Biochemist: The site on the toxin CcdB from Sphingomonadales mixes greasy side chains with acidic ones and loop backbone. How does a nanobody cover the hydrophobic parts without stranding the polar groups?

The target: MAQFDVFRLDADTMVVDVQSDFHEGLRSRLTVPVQEVDVAGHRAKTRLNPIVVMNGQNFVVMTEWAASVPDGLLRQPVGSLADHRDVIIGAFDMLLTGF

The starting nanobody: QVQLQESGGGLVQAGSSLRLACAATGSPVSKMTIGWYRQAPGKQRGMVAIIAAIGLIAYADSVKGRFTISRDNAKNTVYLQMNSLKPEDTATYYCHAGIFLESGDTAKFLLYWGQGTQVTVSS

Predicted structure:
Amino acid sequence: MAQFDVFRLDADTMVVDVQSDFHEGLRSRLTVPVQEVDVAGHRAKTRLNPIVVMNGQNFVVMTEWAASVPDGLLRQPVGSLADHRDVIIGAFDMLLTGF
Amino acid sequence: QVQLQESGGGLVQAGSSLRLACAATGSPVSKMTIGWYRQAPGKQRGMVAIIAAIGLIAYADSVKGRFTISRDNAKNTVYLQMNSLKPEDTATYYCHAGIFLESGDTAKFLLYWGQGTQVTVSS
């Protein structure tokens, strides 16, 4: 698994792995839920919740809902958001610093 | 299964303080990312303060230094202490929580909203 891999945990639940590959030996990984824009249509668009594209579909990054997930649940990635790393990191900067 | 109930809103004068409470049932608040959002009439709902399950706390710029979020695991409740209230803080305040529920070899991310509590700050 690599940083910014996306995993489907359930029919309605997808997460992006945002944990640095530097800490590869940990038993869990920091993840952030991502939701298709049609499902997440009630949320305001912000720097905290950027819209990203994976496999031709738009997703909202739900940064403030970051959670640790056991690595045993992160088995078969369905895609990658590595192309969006700067916007995802920027969302965490906003969460952590509030600028 | 999770239910969130807000309380503590009211009408106060500018400069006053209020303490909002969000009591949760159905899951421990220690397993949630939970916080407060507010919506004034004609505006989009915006984040005020949040405490993540991993312990990180974030505030909107407009409330930093005036508002404090805290978690009481024994009462299964999250609080928002609001000091130095301004008329601009007038809004409906909503408790909002997200939780990962694990079941065997899967997990679900579930989101919950409370019903809201009104805060009105007069000049």
């Amino acid at each position: 698994m690599a940083q910014f891999d996306v995993f489907r945990l359930d029919a309605d639940t997808m997460v992006v792995d945002v944990q640095s590959d530097f800490h590869e030996g940990l038993r869990s990984r920091l993840t952030v839920p991502v939701q298709e824009v049609d499902v997440a249509g009630h949320r305001a668009k912000t720097r905290l919740n950027p819209i990203v594209v994976m496999n031709g579909q738009n997703f909202v990054v739900m940064t403030e809902w970051a959670a640790s997930v056991p690595d045993g649940l992160l088995r078969q990635p369905v895609g990658s958001l590595a192309d969006h790393r700067d916007v995802i990191i920027g969302a965490f900067d906003m969460l952590l610093t509030g600028f | 299964q999770v239910q969130l109930q807000e309380s503590g809103g009211g009408l106060v004068q500018a400069g006053s303080s209020l303490r909002l409470a969000c009591a949760a049932t159905g899951s421990p608040v220690s397993k949630m990312t939970i916080g407060w959002y507010r919506q004034a009439p004609g505006k989009q709902r915006g984040m005020v303060a949040i405490i993540a399950a991993i312990g990180l706390i974030a505030y909107a710029d407009s409330v930093k230094g005036r508002f404090t979020i805290s978690r009481d695991n024994a009462k299964n409740t999250v609080y928002l202490q609001m000091n130095s209230l301004k008329p601009e803080d007038t809004a409906t305040y909503y408790c909002h929580a997200g939780i990962f529920l694990e079941s065997g070899d899967t997990a679900k991310f579930l989101l919950y909203w409370g019903q809201g509590t009104q805060v009105t700050v007069s000049s």

Structural biologist: Nothing here has been assayed, so all structures and binding effects are a model's predictions. Numbering is sequential along each chain, with no antibody scheme, and residues are the nanobody's unless I assign them to CcdB, the target. Each round is compared with the working design, the best so far. That is initially the starting sequence, whose placement on CcdB is uncertain.

Biochemist: The first round puts arginine in place of Ala52 in CDR2, plus proline in place of Glu102 and serine in place of Thr106 in CDR3.

Structural biologist: The variant is predicted to bind more weakly and is set aside. Neither design docks convincingly, so the comparison is tentative and contacts cannot explain it.

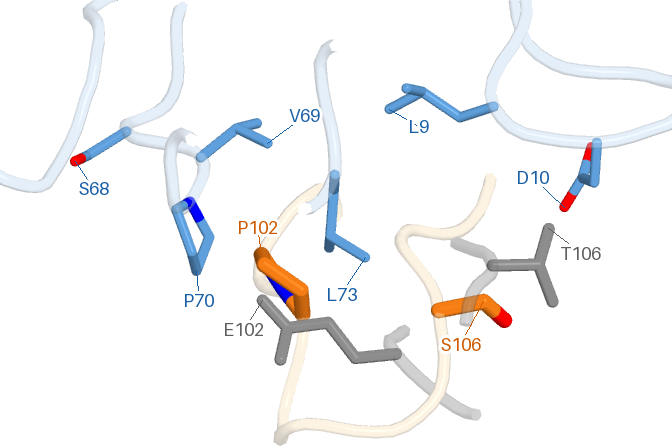
Replacements at 102 and 106 near target Leu9, Asp10 and Pro70, with old side chains gray, new ones orange and target residues blue. Here and below, any dashes link polar atoms that lie close in one sampled model; the text goes by what most predictions agree on, which may be fewer bonds.

Biochemist: What about alanine in place of Gly98, glutamate in place of Asp105 and asparagine in place of Phe109, all in CDR3?

Structural biologist: These are also predicted to bind more weakly, with the same doubt. Without a reliable placement, I cannot single out any of the three.

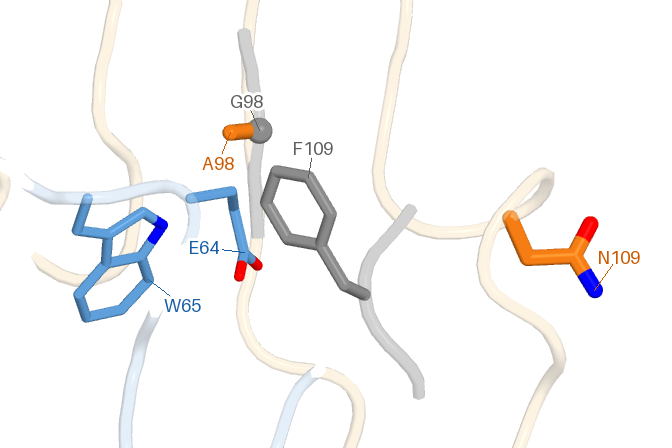
Replacements at 98 and 109 near target Glu64 and Trp65, with the old binder laid onto the new pose.

Biochemist: And histidine in place of Thr33, in CDR1?

Structural biologist: It is predicted to bind more weakly. The ring adds bulk, but the docking remains too uncertain to say what it meets. The starting sequence stays.

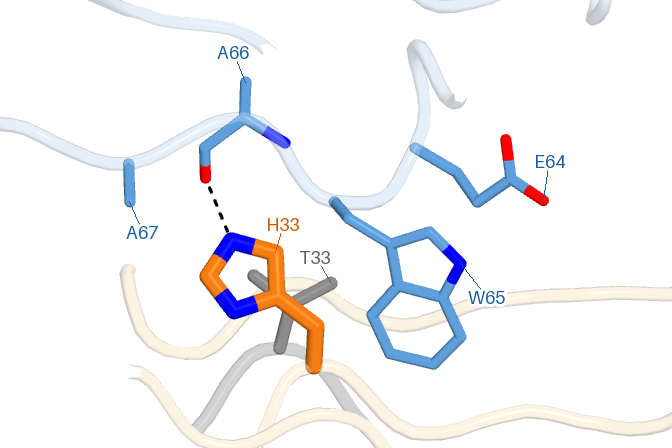
Histidine in place of Thr33, near target Glu64, Trp65 and Ala66.

Biochemist: Serine in place of Thr33?

Structural biologist: This one is predicted to bind more tightly and becomes the working design. A credible complex emerges, with Ser33 against CcdB's Trp65. Serine keeps threonine's hydroxyl but lacks its methyl, so I infer that space beside the indole ring is limited.

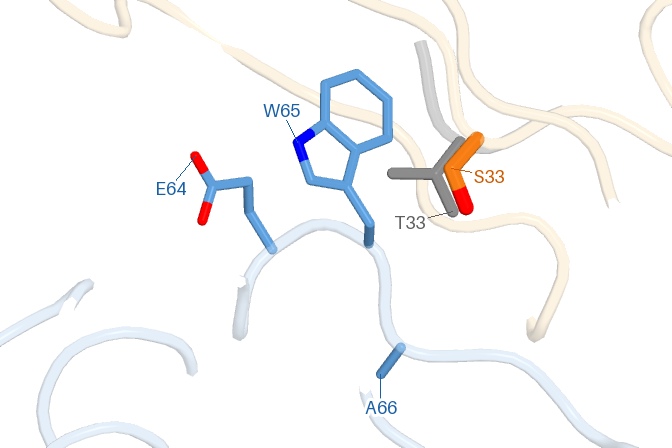
Serine in place of Thr33, near target Glu64, Trp65 and Ala66.

Biochemist: Next is glycine in place of Ala58, in CDR2.

Structural biologist: The nanobody is predicted to bind more tightly again, and Gly58 carries forward. Alanine only grazes CcdB's Leu95; glycine grazes that residue and CcdB's Phe99, while Thr106 loses a hydrogen bond to the backbone of target Leu9. Those contacts hardly explain the gain, though glycine's flexibility may help the loop settle.

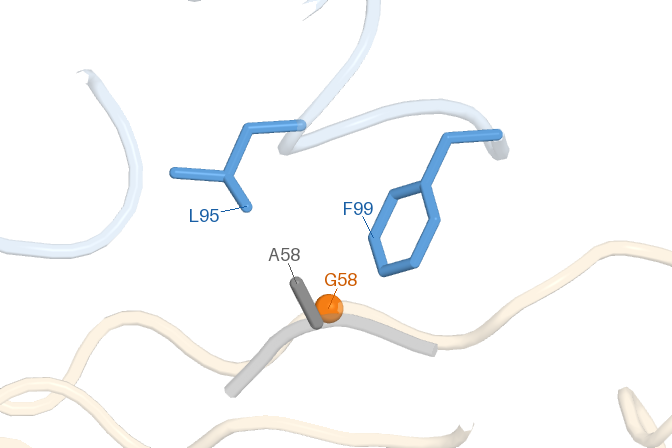
Glycine in place of Ala58, near target Leu95 and Phe99.

Biochemist: What does serine in place of Lys108 do in CDR3?

Structural biologist: It is predicted to bind more weakly, so lysine stays. Lys108 lies against CcdB's Asp10 and forms salt bridges with both it and target Asp12. Serine manages only a hydrogen bond to that Asp10. Ile54 and Phe100 gain packing elsewhere, but apparently too little to replace a positive charge beside two carboxylates.

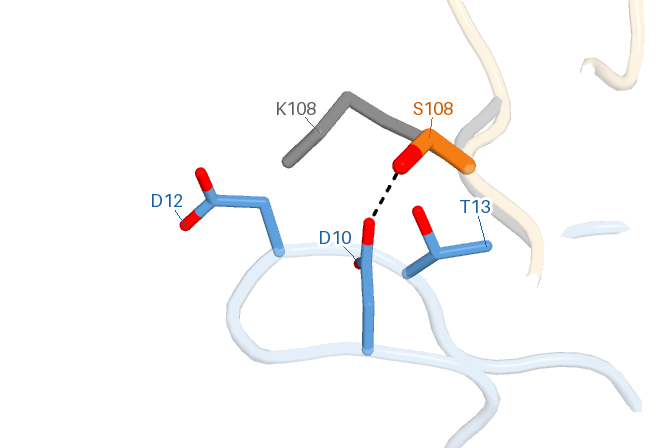
Serine in place of Lys108, near target Asp10, Asp12 and Thr13.

Biochemist: Proline in place of Glu102, on its own?

Structural biologist: That variant is predicted to bind more weakly and is dropped. Glutamate rests on CcdB's Pro70, whereas proline finds no lasting partner. Ala107 also leaves target Leu9, although Thr106 regains its hydrogen bond there and Lys108 packs against target Asp12. Proline's rigid ring may be reshaping CDR3.

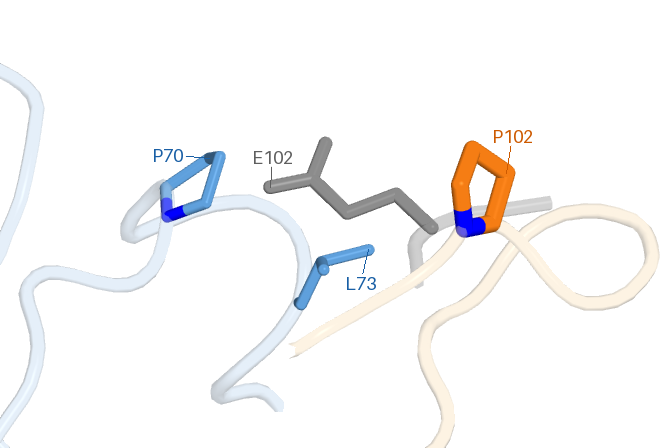
Proline in place of Glu102, near target Pro70 and Leu73.

Biochemist: How about isoleucine in place of Leu111, also in CDR3?

Structural biologist: Despite identical size, it is predicted to bind more weakly. Leucine packs against CcdB's Trp65, while isoleucine merely brushes target Met62. Branching nearer the backbone probably leaves it the wrong shape to reach the indole.

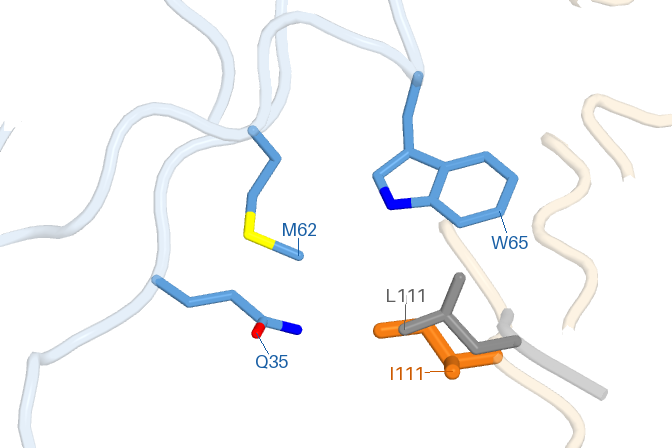
Isoleucine in place of Leu111, near target Met62 and Trp65.

Biochemist: Then serine in place of Phe109?

Structural biologist: This design is predicted to bind far more weakly, and no longer docks reliably. Phe109 lies against CcdB's Pro33 and Trp65, with a backbone hydrogen bond to target Thr13. Serine could in principle keep that bond, so the missing aromatic ring is the likelier cause.

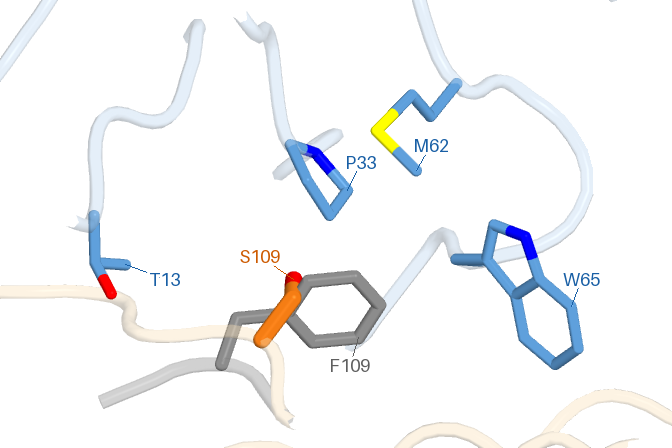
Serine in place of Phe109, laid onto the earlier pose near target Thr13, Pro33 and Trp65.

Biochemist: And alanine in place of Leu111?

Structural biologist: It is predicted to bind more weakly, so leucine remains. Alanine loses the contact with CcdB's Trp65. Tyr37 and His96 gain hydrogen bonds to target Arg43, and Thr106 gains one to target Leu9, without making up the difference. As with isoleucine, reaching the tryptophan seems to be what matters.

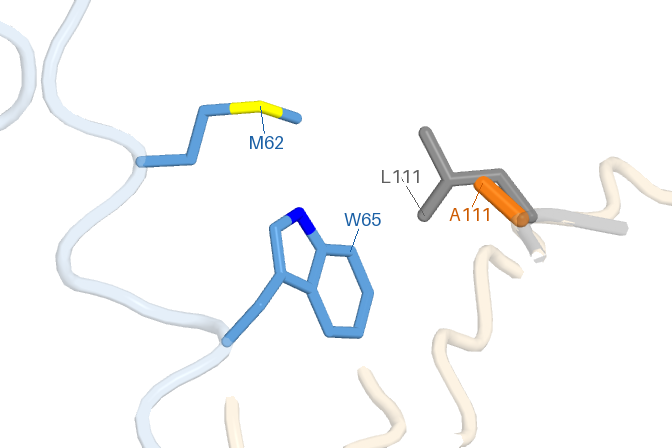
Alanine in place of Leu111, near target Met62 and Trp65.

Biochemist: What happens with threonine in place of Ser33, now that Gly58 is present?

Structural biologist: The reversal is predicted to bind more weakly. Threonine touches CcdB's Trp65 just as serine does, but Ile50 in CDR2 loses its packing on that ring. The extra methyl may disturb how its neighbours fit around the tryptophan.

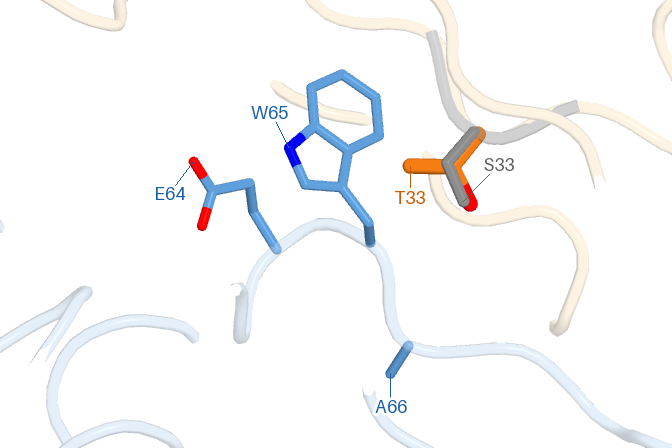
Threonine in place of Ser33, near target Glu64, Trp65 and Ala66.

Biochemist: Leucine in place of His96, at the base of CDR3?

Structural biologist: Predicted binding is about the same, and the working design keeps histidine. Both side chains pack on CcdB's Trp65, and Phe100 picks up target Val69. This contact seems to need some bulk more than it needs histidine's polar nitrogens.

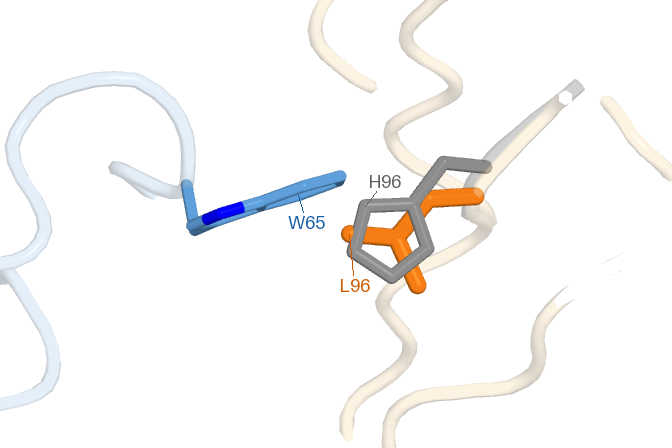
Leucine in place of His96, beside target Trp65.

Biochemist: And phenylalanine in place of Tyr59, in CDR2?

Structural biologist: It is predicted to bind about as tightly, so tyrosine stays. A backbone-to-backbone hydrogen bond with CcdB's Phe99 gives way to glancing contacts with target Leu95, Gly98 and Phe99, while Phe100 again gains target Val69. The hydroxyl is no part of that bond and appears dispensable.

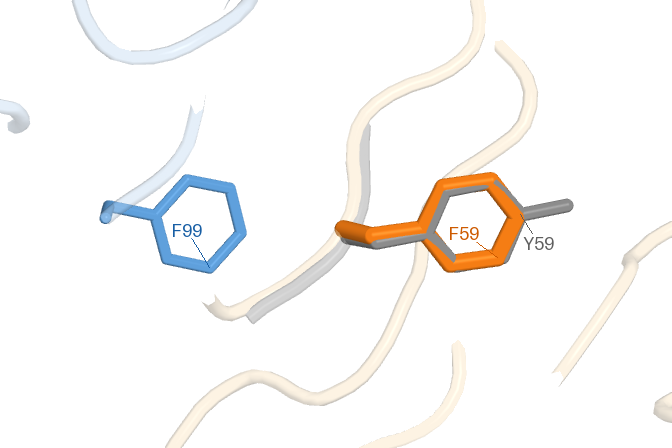
Phenylalanine in place of Tyr59, beside target Phe99.

Biochemist: Now leucine in place of Ser33.

Structural biologist: The variant is predicted to bind much more weakly. Where serine sits against CcdB's Trp65, leucine leaves no dependable complex. Histidine, threonine and leucine are all larger than serine and all fare worse, which suggests a size limit.

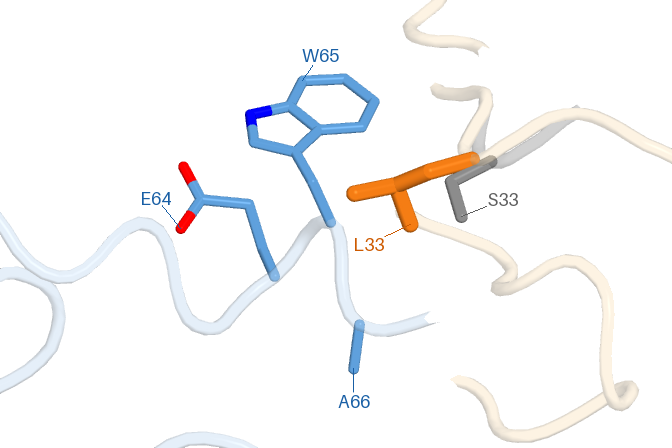
Leucine in place of Ser33, laid onto the earlier pose near target Glu64, Trp65 and Ala66.

Biochemist: What about leucine in place of Gly58?

Structural biologist: It is predicted to bind more weakly, and glycine stays. Leucine packs on CcdB's Leu48 and Leu95, more than glycine's light touch achieves, and Thr106 recovers its hydrogen bond. But Ile54 loses target Leu30, and Ala107 loses target Leu9. Since alanine also trails glycine, a side chain here may shift the nanobody at the expense of other contacts.

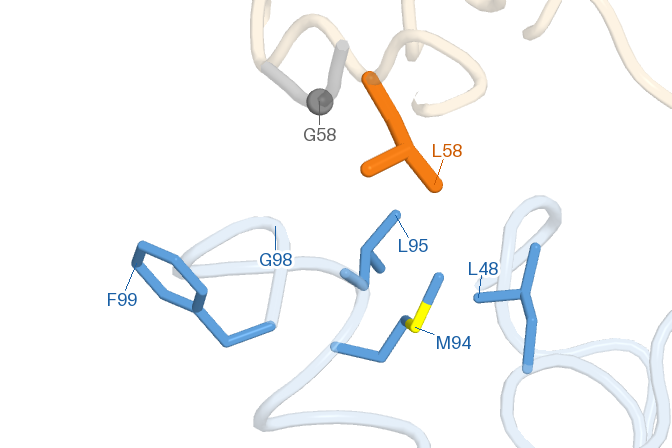
Leucine in place of Gly58, near target Leu48, Leu95 and Phe99.

Biochemist: This round combines phenylalanine in place of Tyr59, methionine in place of Ala107 and asparagine in place of Leu111.

Structural biologist: Together they are predicted to bind far more weakly, with no trustworthy placement, and are dropped. In the working design, Ala107 packs on CcdB's Leu9 and pairs with its backbone, while Leu111 covers target Trp65. Phe59 alone is neutral, so I suspect crowding by methionine, the polar asparagine, or both, but cannot separate them.

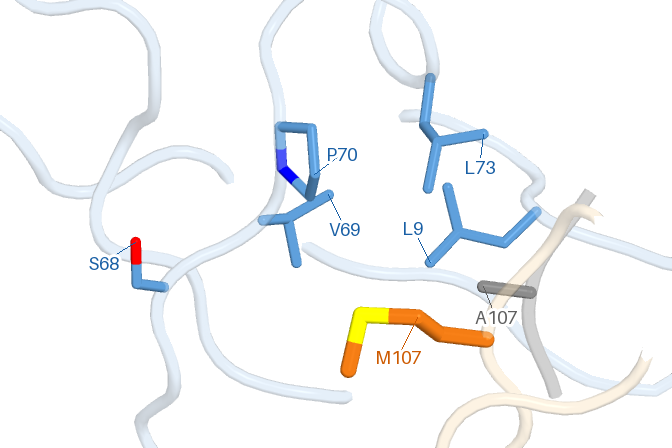
Methionine in place of Ala107, near target Leu9, Val69 and Pro70.

Biochemist: And methionine in place of Ala52, proline in place of Glu102 and tyrosine in place of Leu110?

Structural biologist: This combination is predicted to bind far more tightly and becomes the working design. Ala52 only skims CcdB's Glu64 and Ala66; the long, flexible methionine packs on both and reaches target Leu95. Pro102 gives up target Pro70, and neither residue at CDR3 position 110 holds a steady contact.

Elsewhere, Phe100 gains target Val69, Thr106 hydrogen-bonds to target Leu9 and takes over Ala107's packing there, and Lys108 loses its salt bridge to target Asp10. Met52 is a plausible contributor, especially as Pro102 alone is unfavorable, but nothing isolates it from Tyr110 or from a joint effect.

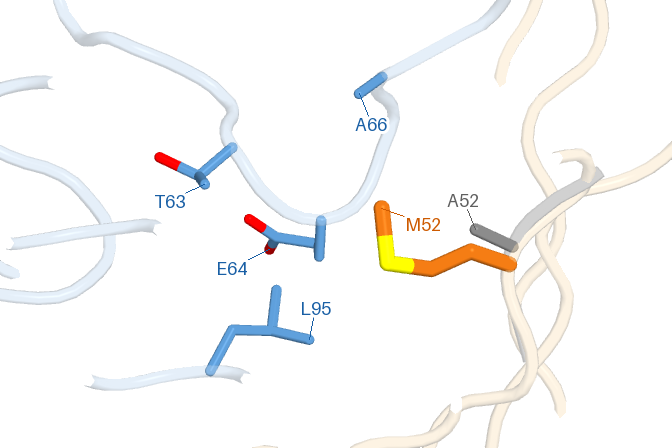
Methionine in place of Ala52, near target Glu64, Ala66 and Leu95.

Biochemist: What of serine in place of Ile50, phenylalanine in place of His96 and leucine in place of Phe109?

Structural biologist: That set is predicted to bind much more weakly, and the docking becomes unreliable. All three original residues pack on CcdB's Trp65, with Ile50 also meeting target Glu64 and Phe109 target Pro33. Remodelling several sides of the tryptophan's niche probably spoils the fit, though no single replacement can be blamed.

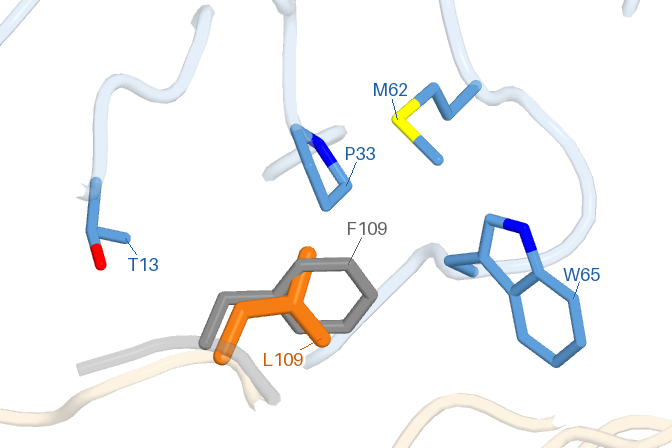
Leucine in place of Phe109, near target Thr13, Pro33 and Trp65.

Biochemist: Which design comes out best overall?

Structural biologist: The one carrying Ser33, Met52, Gly58, Pro102 and Tyr110. It is predicted to bind far more tightly than the start, with a confidently modelled interface.

Its sequence: QVQLQESGGGLVQAGSSLRLACAATGSPVSKMSIGWYRQAPGKQRGMVAIIMAIGLIGYADSVKGRFTISRDNAKNTVYLQMNSLKPEDTATYYCHAGIFLPSGDTAKFYLYWGQGTQVTVSS

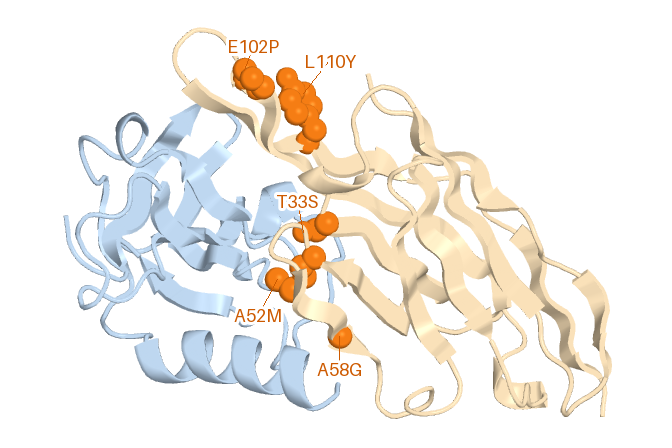
The whole final complex, with CcdB pale blue, the nanobody pale orange and side chains that differ from the start as orange spheres.

Biochemist: So what does this target want from a binder?

Structural biologist: The predictions favor enclosing CcdB's Trp65 with Ser33, Ile50, His96, Phe109 and Leu111. That means a small side chain at 33, an aromatic ring at 109 and leucine's reach at 111, while 96 accepts histidine or leucine. They also favor glycine at 58 and a positive charge at 108, facing target Asp10 and Asp12.

Hydrophobic packing surrounds that core, though these positions are not tested singly. Met52 and Ile54 cover target Ala66, Leu56 meets target Leu96, Phe100 spans target Leu9, Val15, Pro33, Ala67 and Val69, and framework Met47 and Ala60 rest on target Phe99. Tyr59, Lys64 and Thr106 hydrogen-bond to CcdB's backbone.

The predictions argue against bulk at 33 or 58, losing the charge at 108, and trimming or reshaping 109 and 111. They favor a close fit around the tryptophan over extra contacts gained at the cost of existing ones.